The target was a type II toxin-antitoxin system RelE/ParE family toxin from Methanobacteriaceae.

Target sequence: MAYKIIIQPALKDKFDKLEHTNYKEYKMLSKKLEEMATHATIPLNHRKLFNEFEKPLLGYKWIEINDKILIFKLDQSKEVIHLYDYMPQKDIFRFKP

Starting nanobody (VHH), numbered sequentially along the chain: QVQLVETGGGLVQPGGSLRLSCTASGFIFGDYKMNWVRQAPGKGLEWLSGIFERGNIIIYADSVKGRFTISRDNAKNTLYLQMNSLQPDDTAVYFCARKERGSPSGDFAYWGQGTQVTVSS

Folding the sequences together gives this model.
Amino acid sequence: MAYKIIIQPALKDKFDKLEHTNYKEYKMLSKKLEEMATHATIPLNHRKLFNEFEKPLLGYKWIEINDKILIFKLDQSKEVIHLYDYMPQKDIFRFKP
Amino acid sequence: QVQLVETGGGLVQPGGSLRLSCTASGFIFGDYKMNWVRQAPGKGLEWLSGIFERGNIIIYADSVKGRFTISRDNAKNTLYLQMNSLQPDDTAVYFCARKERGSPSGDFAYWGQGTQVTVSS
């Protein structure tokens, strides 16, 4: 079962910049996204594989990729992963949907 | 050599739907991210949606999210845009565009001729 990944518009600019400035990291991130889409029911449903936010951000999840985090929501009924941000982990307090 | 040809435009009433197609040739279609862009009369270009090489990673502009659906069929070298709930403000020439590897956002070297979509009561 494969999910679709929907990237928020603001995150598109970050990904395009990353592709230009650090292609190696961009390719690693792209591969990780493909893995998430392909195996969404296993890694995203298993609590040990991702972290959760508290209120008022309940429902948002994040995973570590080196020194950065990828912030997303899972919509199981539509089989969609919504990507919201990709940022240094030290900046997690700045996340706003 | 690189060719992108958009089809499926036309005249439609408000609230209607259209499905655009973009047929690609002259390159390995599945190796490239693809995009839809439009230009309304007297306005600049507006990026609408992009899709990654395998079709499973997608981005929408806020202006079309929920109404438009991008998809691709790599076996047919074809990019699609399903447009629902069309309104007069959606009147434009619609282009498909190939994202160049490593290029800056919004920098497209290859475009189709475009297909006209007119939404009018």
């Amino acid at each position: 079962m494969a999910y679709k990944i929907i990237i928020q518009p603001a995150l598109k600019d970050k990904f395009d910049k990353l592709e230009h400035t650090n292609y190696k990291e961009y390719k690693m991130l792209s591969k990780k996204l493909e893995e998430m889409a392909t195996h969404a029911t296993i890694p995203l449903n298993h609590r040990k594989l991702f972290n959760e936010f508290e209120k008022p951000l309940l429902g948002y999840k994040w995973i570590e990729i080196n020194d950065k985090i990828l912030i997303f929501k899972l919509d199981q009924s539509k089989e969609v992963i919504h990507l919201y941000d990709y940022m240094p982990q030290k900046d997690i307090f700045r996340f706003k949907p | 050599q690189v060719q992108l040809v958009e089809t499926g435009g036309g005249l439609v009433q408000p609230g209607g739907s259209l499905r655009l197609s973009c047929t690609a040739s002259g390159f390995i279609f599945g190796d490239y991210k693809m995009n839809w862009v439009r230009q309304a009369p007297g306005k600049g270009l507006e990026w609408l949606s992009g899709i990654f090489e395998r079709g499973n990673i997608i981005i929408y502009a806020d202006s079309v999210k929920g109404r438009f659906t991008i998809s691709r069929d790599n076996a047919k070298n074809t990019l699609y845009l399903q447009m629902n709930s069309l309104q007069p403000d959606d009147t434009a020439v619609y282009f498909c565009a190939r994202k160049e590897r490593g290029s800056p956002s919004g920098d497209f070297a290859y475009w189709g001729q475009g297909t006209q979509v007119t939404v009018s009561s």

All structures and outcomes described here were predicted computationally, and none was verified by experiment.

## Mutant S105D

In the S105D mutant, predicted recognition of the target was about equal to that of the starting design, which remained the incumbent. Ser105, in the binder's CDR3, had hydrogen-bonded to target Lys12 and Asp16. The aspartate kept no stable contact, perhaps because Asp16 repelled it, and the salt bridge from binder Lys99 to target Glu19 also disappeared. The contacts did not explain why these losses cost so little.

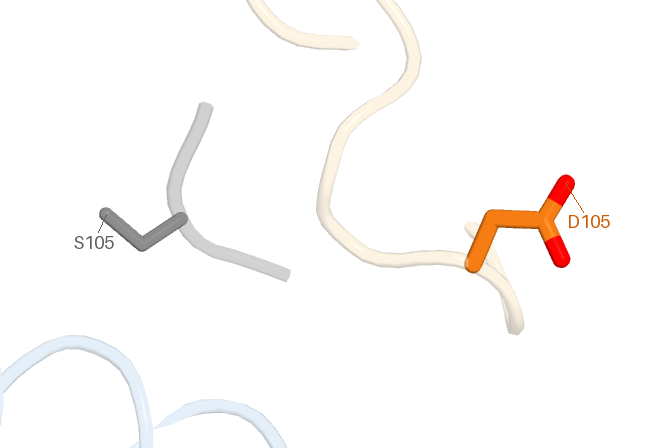
S105D is shown with the old binder laid onto the new pose, the old side chain gray and the new one orange, and no target residue (blue in other close-ups) near enough to be drawn. These views use one predicted model apiece and draw its polar contacts as dashes; some don't hold up in repeat predictions, and the text doesn't count them.

## Mutant F52L

Against the target, F52L was predicted to perform worse than the incumbent. Phe52 in CDR2 had rested against target Ile7, whereas leucine only grazed target Tyr26. New salt bridges from binder Lys33 to target Glu19 and from binder Arg54 to target Glu34 did not compensate, which suggested that the ring's hydrophobic packing mattered more.

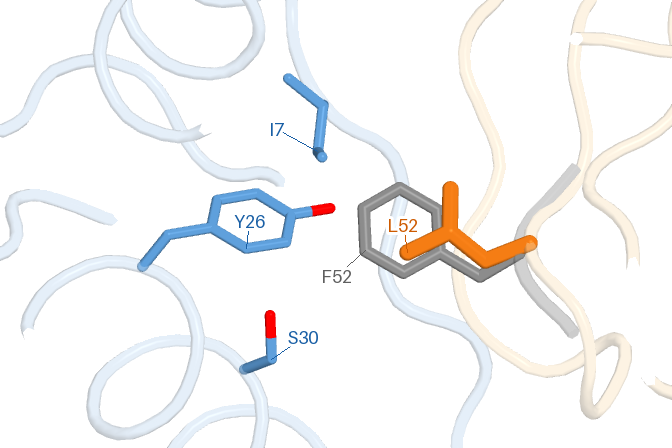
F52L is shown with target Ile7, Tyr26 and Ser30.

## Mutant G102H

In the G102H mutant, the modelled interaction with the target was preserved, and the incumbent was kept. Histidine at this CDR3 position exchanged the glycine's backbone hydrogen bond to target His20 for packing against target Tyr23, while binder Ser105 lost part of its contact with the target. Gains and losses apparently cancelled.

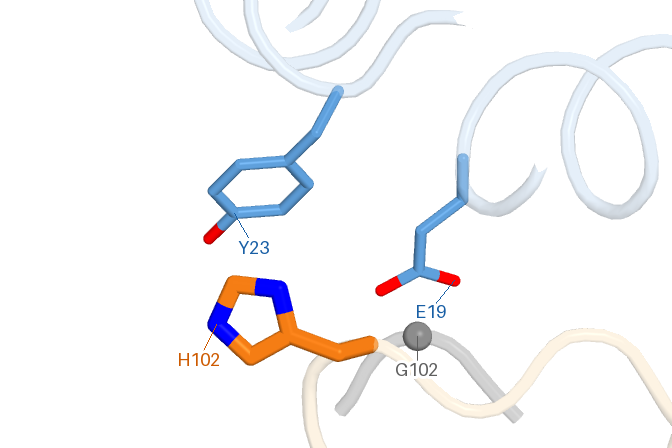
G102H is shown with target Glu19 and Tyr23.

## Mutant N56G

The N56G mutation seemed to do nothing to predicted binding and was not retained. Removing this CDR2 side chain eliminated a hydrogen bond to target Glu34 but spared the backbone pairing with Ile5, in a strand of the target. The asparagine's amide therefore appeared dispensable.

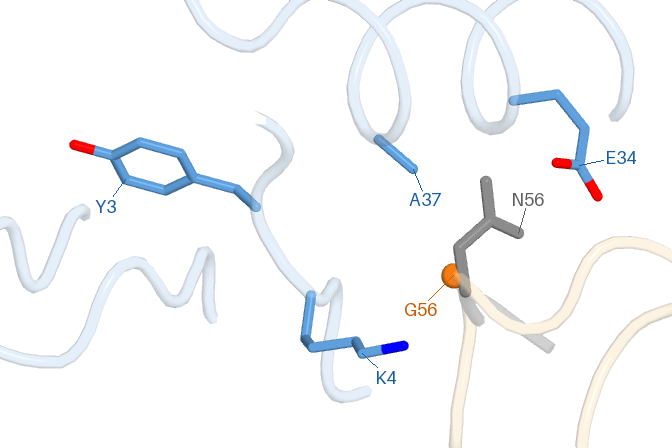
N56G is shown with target Tyr3, Lys4, Glu34 and Ala37.

## Mutant R101P

R101P made predicted binding stronger, and this mutant became the incumbent. Arg101 in CDR3 had only brushed target Glu19, and proline made similarly faint contact with target Glu19 and Tyr23, so the contacts offered little explanation. The loop may have benefited from shedding a long, flexible, charged side chain that had no firm partner.

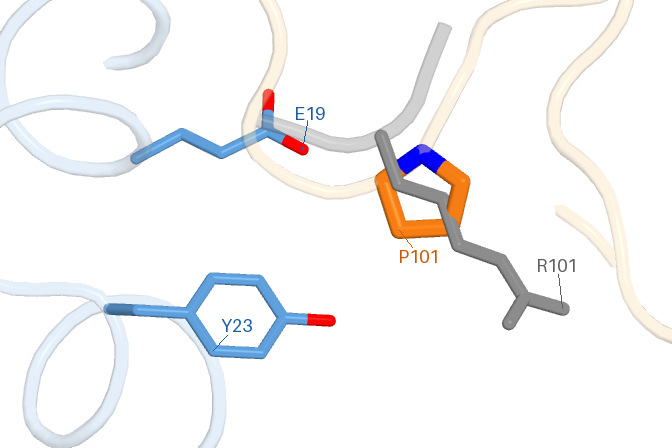
R101P is shown with target Glu19 and Tyr23.

## Mutant G55D

G55D was judged neutral for predicted binding and was not carried forward. In CDR2, the glycine's backbone hydrogen bond to target Lys4 gave way to a salt bridge with the same residue. Binder Pro104 gained packing against target His20, while binder Arg54 lost its packing against target Glu34. Charge pairs must compete with water, which may explain the lack of a net benefit.

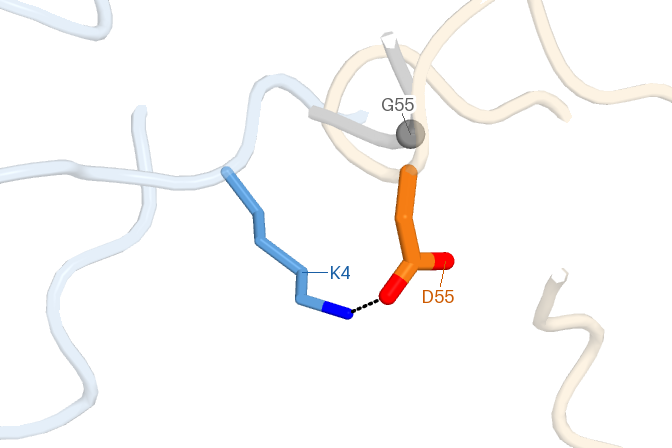
G55D is shown with target Lys4.

## Mutant F52Y

In the F52Y mutant, computed recognition of the target matched that of the incumbent, so Phe52 was kept. Tyrosine lay against target Ile7 as phenylalanine had, and its hydroxyl added no hydrogen bond to the target. Together with the poorer result for leucine, this suggested that an aromatic ring was the useful feature here.

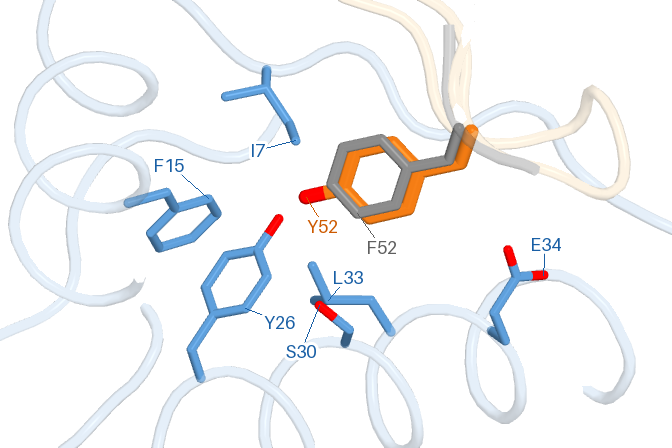
F52Y is shown with target Ile7, Phe15, Tyr26, Ser30, Leu33 and Glu34.

## Mutant G102T

Against the target, G102T performed worse than the incumbent in the predictions. With Pro101 in place, the backbone of binder Gly102 had hydrogen-bonded to target Glu19, but threonine maintained no contact. Because histidine had been tolerated, size alone was an unlikely cause. Branching at threonine's β-carbon may instead have disfavored the backbone shape this loop needed.

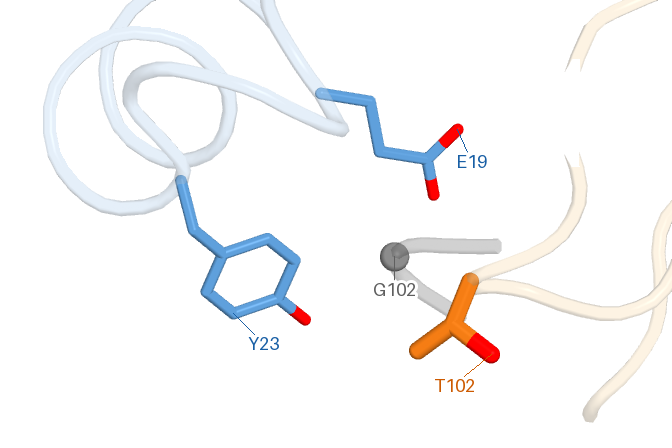
G102T is shown with target Glu19 and Tyr23.

## Mutant S105P

In the S105P mutant, the predicted interaction was strengthened, making R101P+S105P the incumbent. Proline gave up the serine's hydrogen bonds to target Lys12 and Asp16 and settled against Asp16 and Lys17 on the target helix. Elsewhere in CDR3, Pro101 gained packing against target Tyr23, and target His20 acquired both a hydrogen bond to the backbone of binder Gly102 and contact with binder Pro104. The rigid ring plausibly held the loop in a shape that fitted this helical surface.

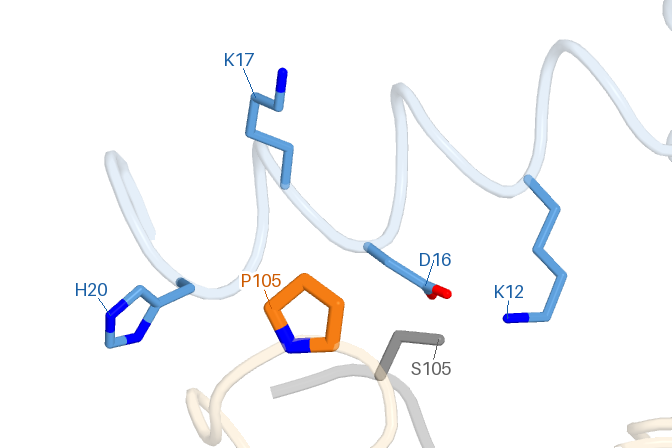
S105P is shown with target Lys12, Asp16, Lys17 and His20.

## Mutant G102E

The G102E mutation seemed neither to help nor to hurt modelled binding, and glycine was retained. Glutamate kept the backbone hydrogen bonds to target Glu19 and His20 and added packing against target Tyr23. Binder Lys33, in CDR1, gained a salt bridge to target Glu19 and switched from packing to hydrogen bonding with target Tyr26. These additions brought no evident advantage.

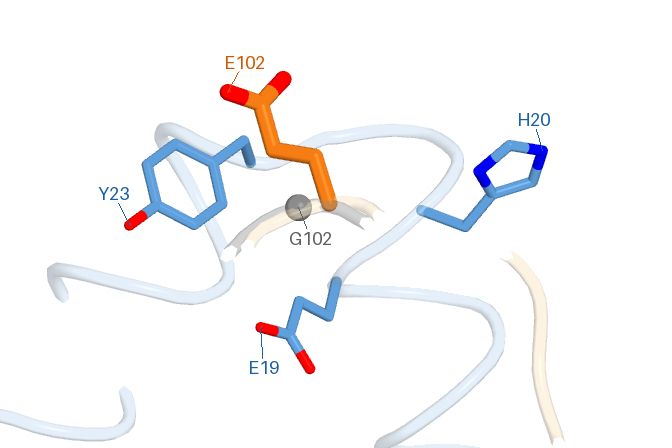
G102E is shown with target Glu19, His20 and Tyr23.

## Mutant G102Q

G102Q left predicted binding essentially unchanged, and the incumbent stood. Like glutamate, glutamine preserved the backbone hydrogen bonds and reached target Tyr23, with the same changes at binder Lys33, although binder Pro101 lost its packing against that tyrosine. The similar results for charged and neutral side chains implied that position 102 acted mainly through its backbone.

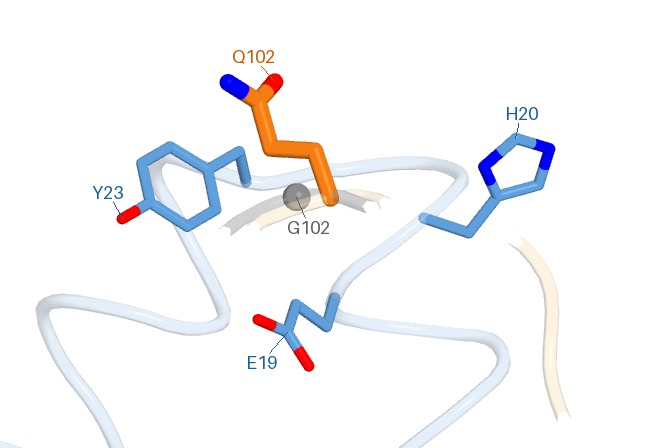
G102Q is shown with target Glu19, His20 and Tyr23.

## Mutant P105W

P105W counted as a loss for predicted binding. Tryptophan leaned on target Lys12 in place of Asp16 and Lys17, and packing was lost between binder Pro101 and target Tyr23 and between binder Lys33 and target Tyr26. Framework Tyr60 gained contact with target Ile6, and binder Glu53 no longer lay near the like-charged target Glu34, but these changes were insufficient. The bulky indole probably could not support the loop's fit as proline had.

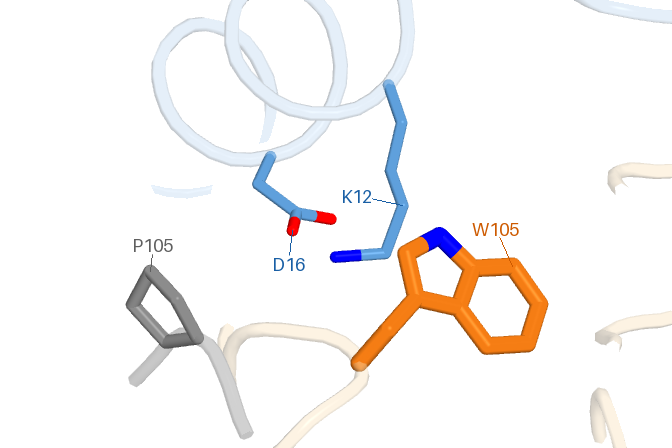
P105W is shown with target Lys12 and Asp16, the old binder being laid onto the new pose.

## Mutant P101N

In the P101N mutant, predicted recognition was level with that of the incumbent, which kept its proline. Asparagine took over the packing against target Tyr23. Among other shifts, binder Lys33 formed polar contacts with target Glu19 and Tyr26, and binder Phe52 reached that same tyrosine. Proline was thus not uniquely suitable, and the earlier gain at position 101 may have owed more to the removal of arginine.

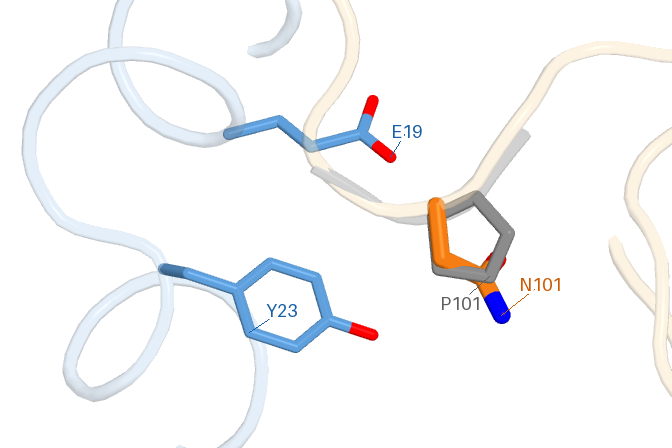
P101N is shown with target Glu19 and Tyr23.

## Mutant P105L

Against the target, P105L was predicted to perform far worse than the incumbent. Leucine still touched target Asp16 but no longer Lys17. Binder Gly102 lost its hydrogen bond to target His20, and binder Pro101 and Lys33 lost their packing against target Tyr23 and Tyr26, respectively. Much of the contact gained with S105P was thereby undone, suggesting that proline contributed through its shape and backbone restraint more than through hydrophobicity.

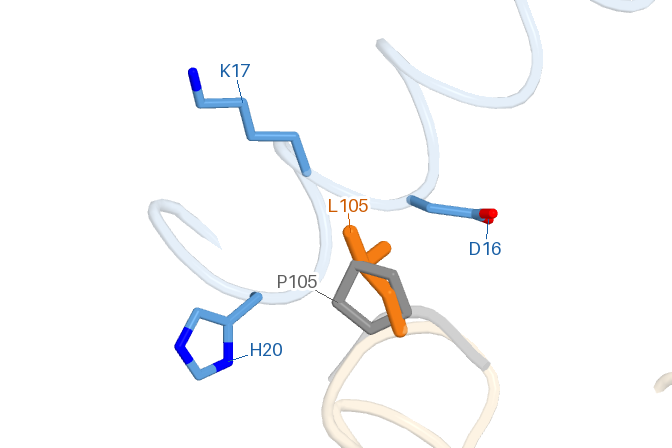
P105L is shown with target Asp16, Lys17 and His20.

## Mutant I57N

In the I57N mutant, the modelled interaction was greatly weakened. Ile57 in CDR2 had nestled between Ile5 and Ile7 of the target strand and Leu33 and Glu34 of a target helix. Asparagine kept contact with Ile5 and Leu33 but lost Ile7, and both it and binder Asn56 hydrogen-bonded to Glu34. Neither these bonds nor new packing of binder Phe52 against target Leu33 offset the likely cost of placing a polar amide in a largely hydrophobic site.

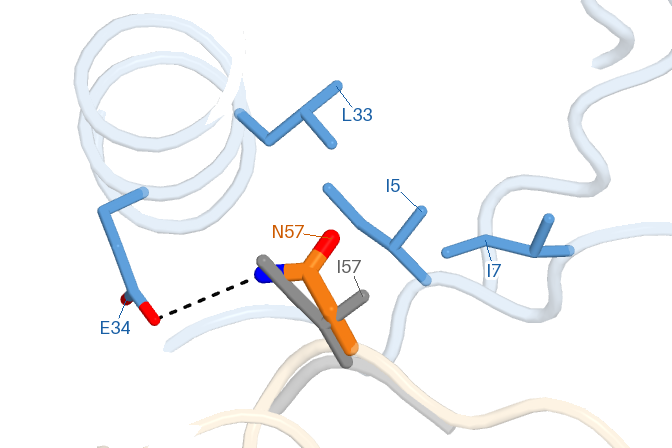
I57N is shown with target Ile5, Ile7, Leu33 and Glu34.

## Mutant N56Y

N56Y counted as a gain for predicted binding and joined the two prolines in the incumbent. Tyrosine preserved the asparagine's backbone pairing with target Ile5 and extended to target Ala2, Ala37 and Thr38. Binder Lys33 formed polar contacts with target Glu19 and Tyr26, binder Phe52 gained packing against the latter, and binder Ile57 lost contact with target Glu34. Since glycine had been neutral here, the benefit probably came from the ring covering small residues that asparagine had left unused.

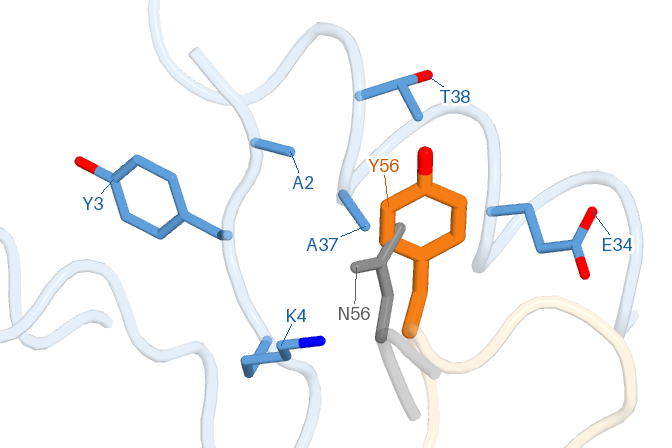
N56Y is shown with target Ala2, Tyr3, Lys4, Glu34, Ala37 and Thr38.

## Mutant I57W

I57W made predicted binding far weaker and was rejected. Isoleucine had fitted against target Ile5, Ile7 and Leu33, but the tryptophan mutant could not be placed reliably on the target, so its contacts could not be interpreted. The indole may have been too large for the site. With I57N, this pointed to a need for both hydrophobicity and moderate size.

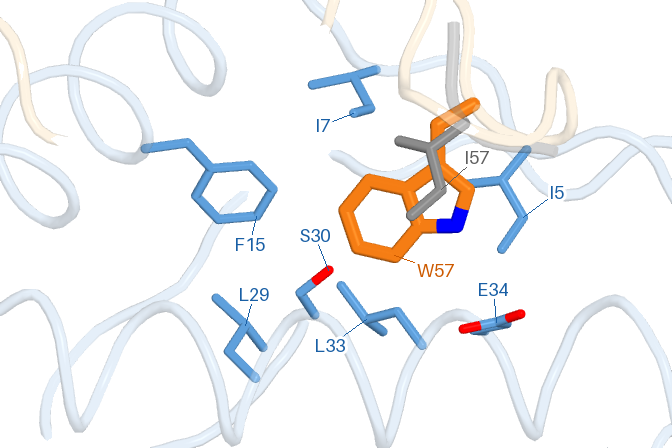
I57W is shown with nearby target residues, including Ile5, Ile7, Phe15 and Leu33.

## The resulting design and the target's preferences

The best design of the series was N56Y+R101P+S105P, which was predicted to bind far better than the starting nanobody and had a confidently modelled interface.

Final sequence: QVQLVETGGGLVQPGGSLRLSCTASGFIFGDYKMNWVRQAPGKGLEWLSGIFERGYIIIYADSVKGRFTISRDNAKNTLYLQMNSLQPDDTAVYFCARKEPGSPPGDFAYWGQGTQVTVSS

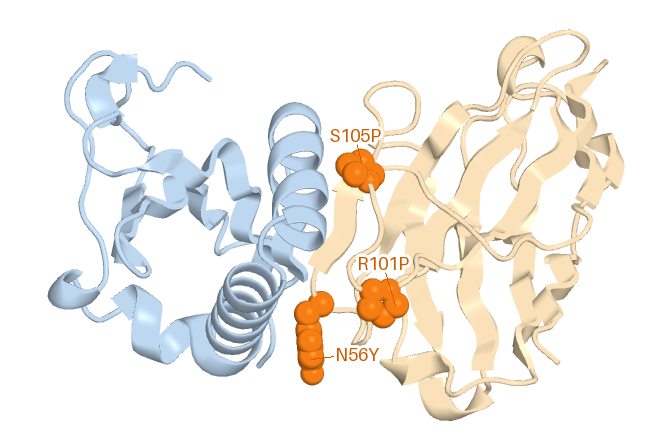
The whole final complex is shown with the target pale blue, the binder pale orange, and the side chains changed by N56Y+R101P+S105P as orange spheres.

The predictions favored a binder whose CDR2 paired with the target strand, through backbone hydrogen bonds from positions 56 and 58 to target Ile5 and Ile7. Beside this pairing, they favored a compact hydrophobic isoleucine at 57, an aromatic ring at 52, and a tyrosine at 56 that reached target Ala2, Ala37 and Thr38. Binder Trp47, Ile58, Ile59 and Tyr60 extended the packed surface, although they were never varied.

Along the target's helical surface from Asp16 to Tyr23, the predictions favored a CDR3 with proline at 105, proline or asparagine at 101, and a residue at 102 that left the backbone able to hydrogen-bond, such as glycine, glutamate or glutamine. Added salt bridges did not reliably help. The substitutions to avoid were leucine at 52, threonine at 102, tryptophan at 105 and, with the largest predicted penalties, leucine at 105 and a polar or oversized side chain at 57.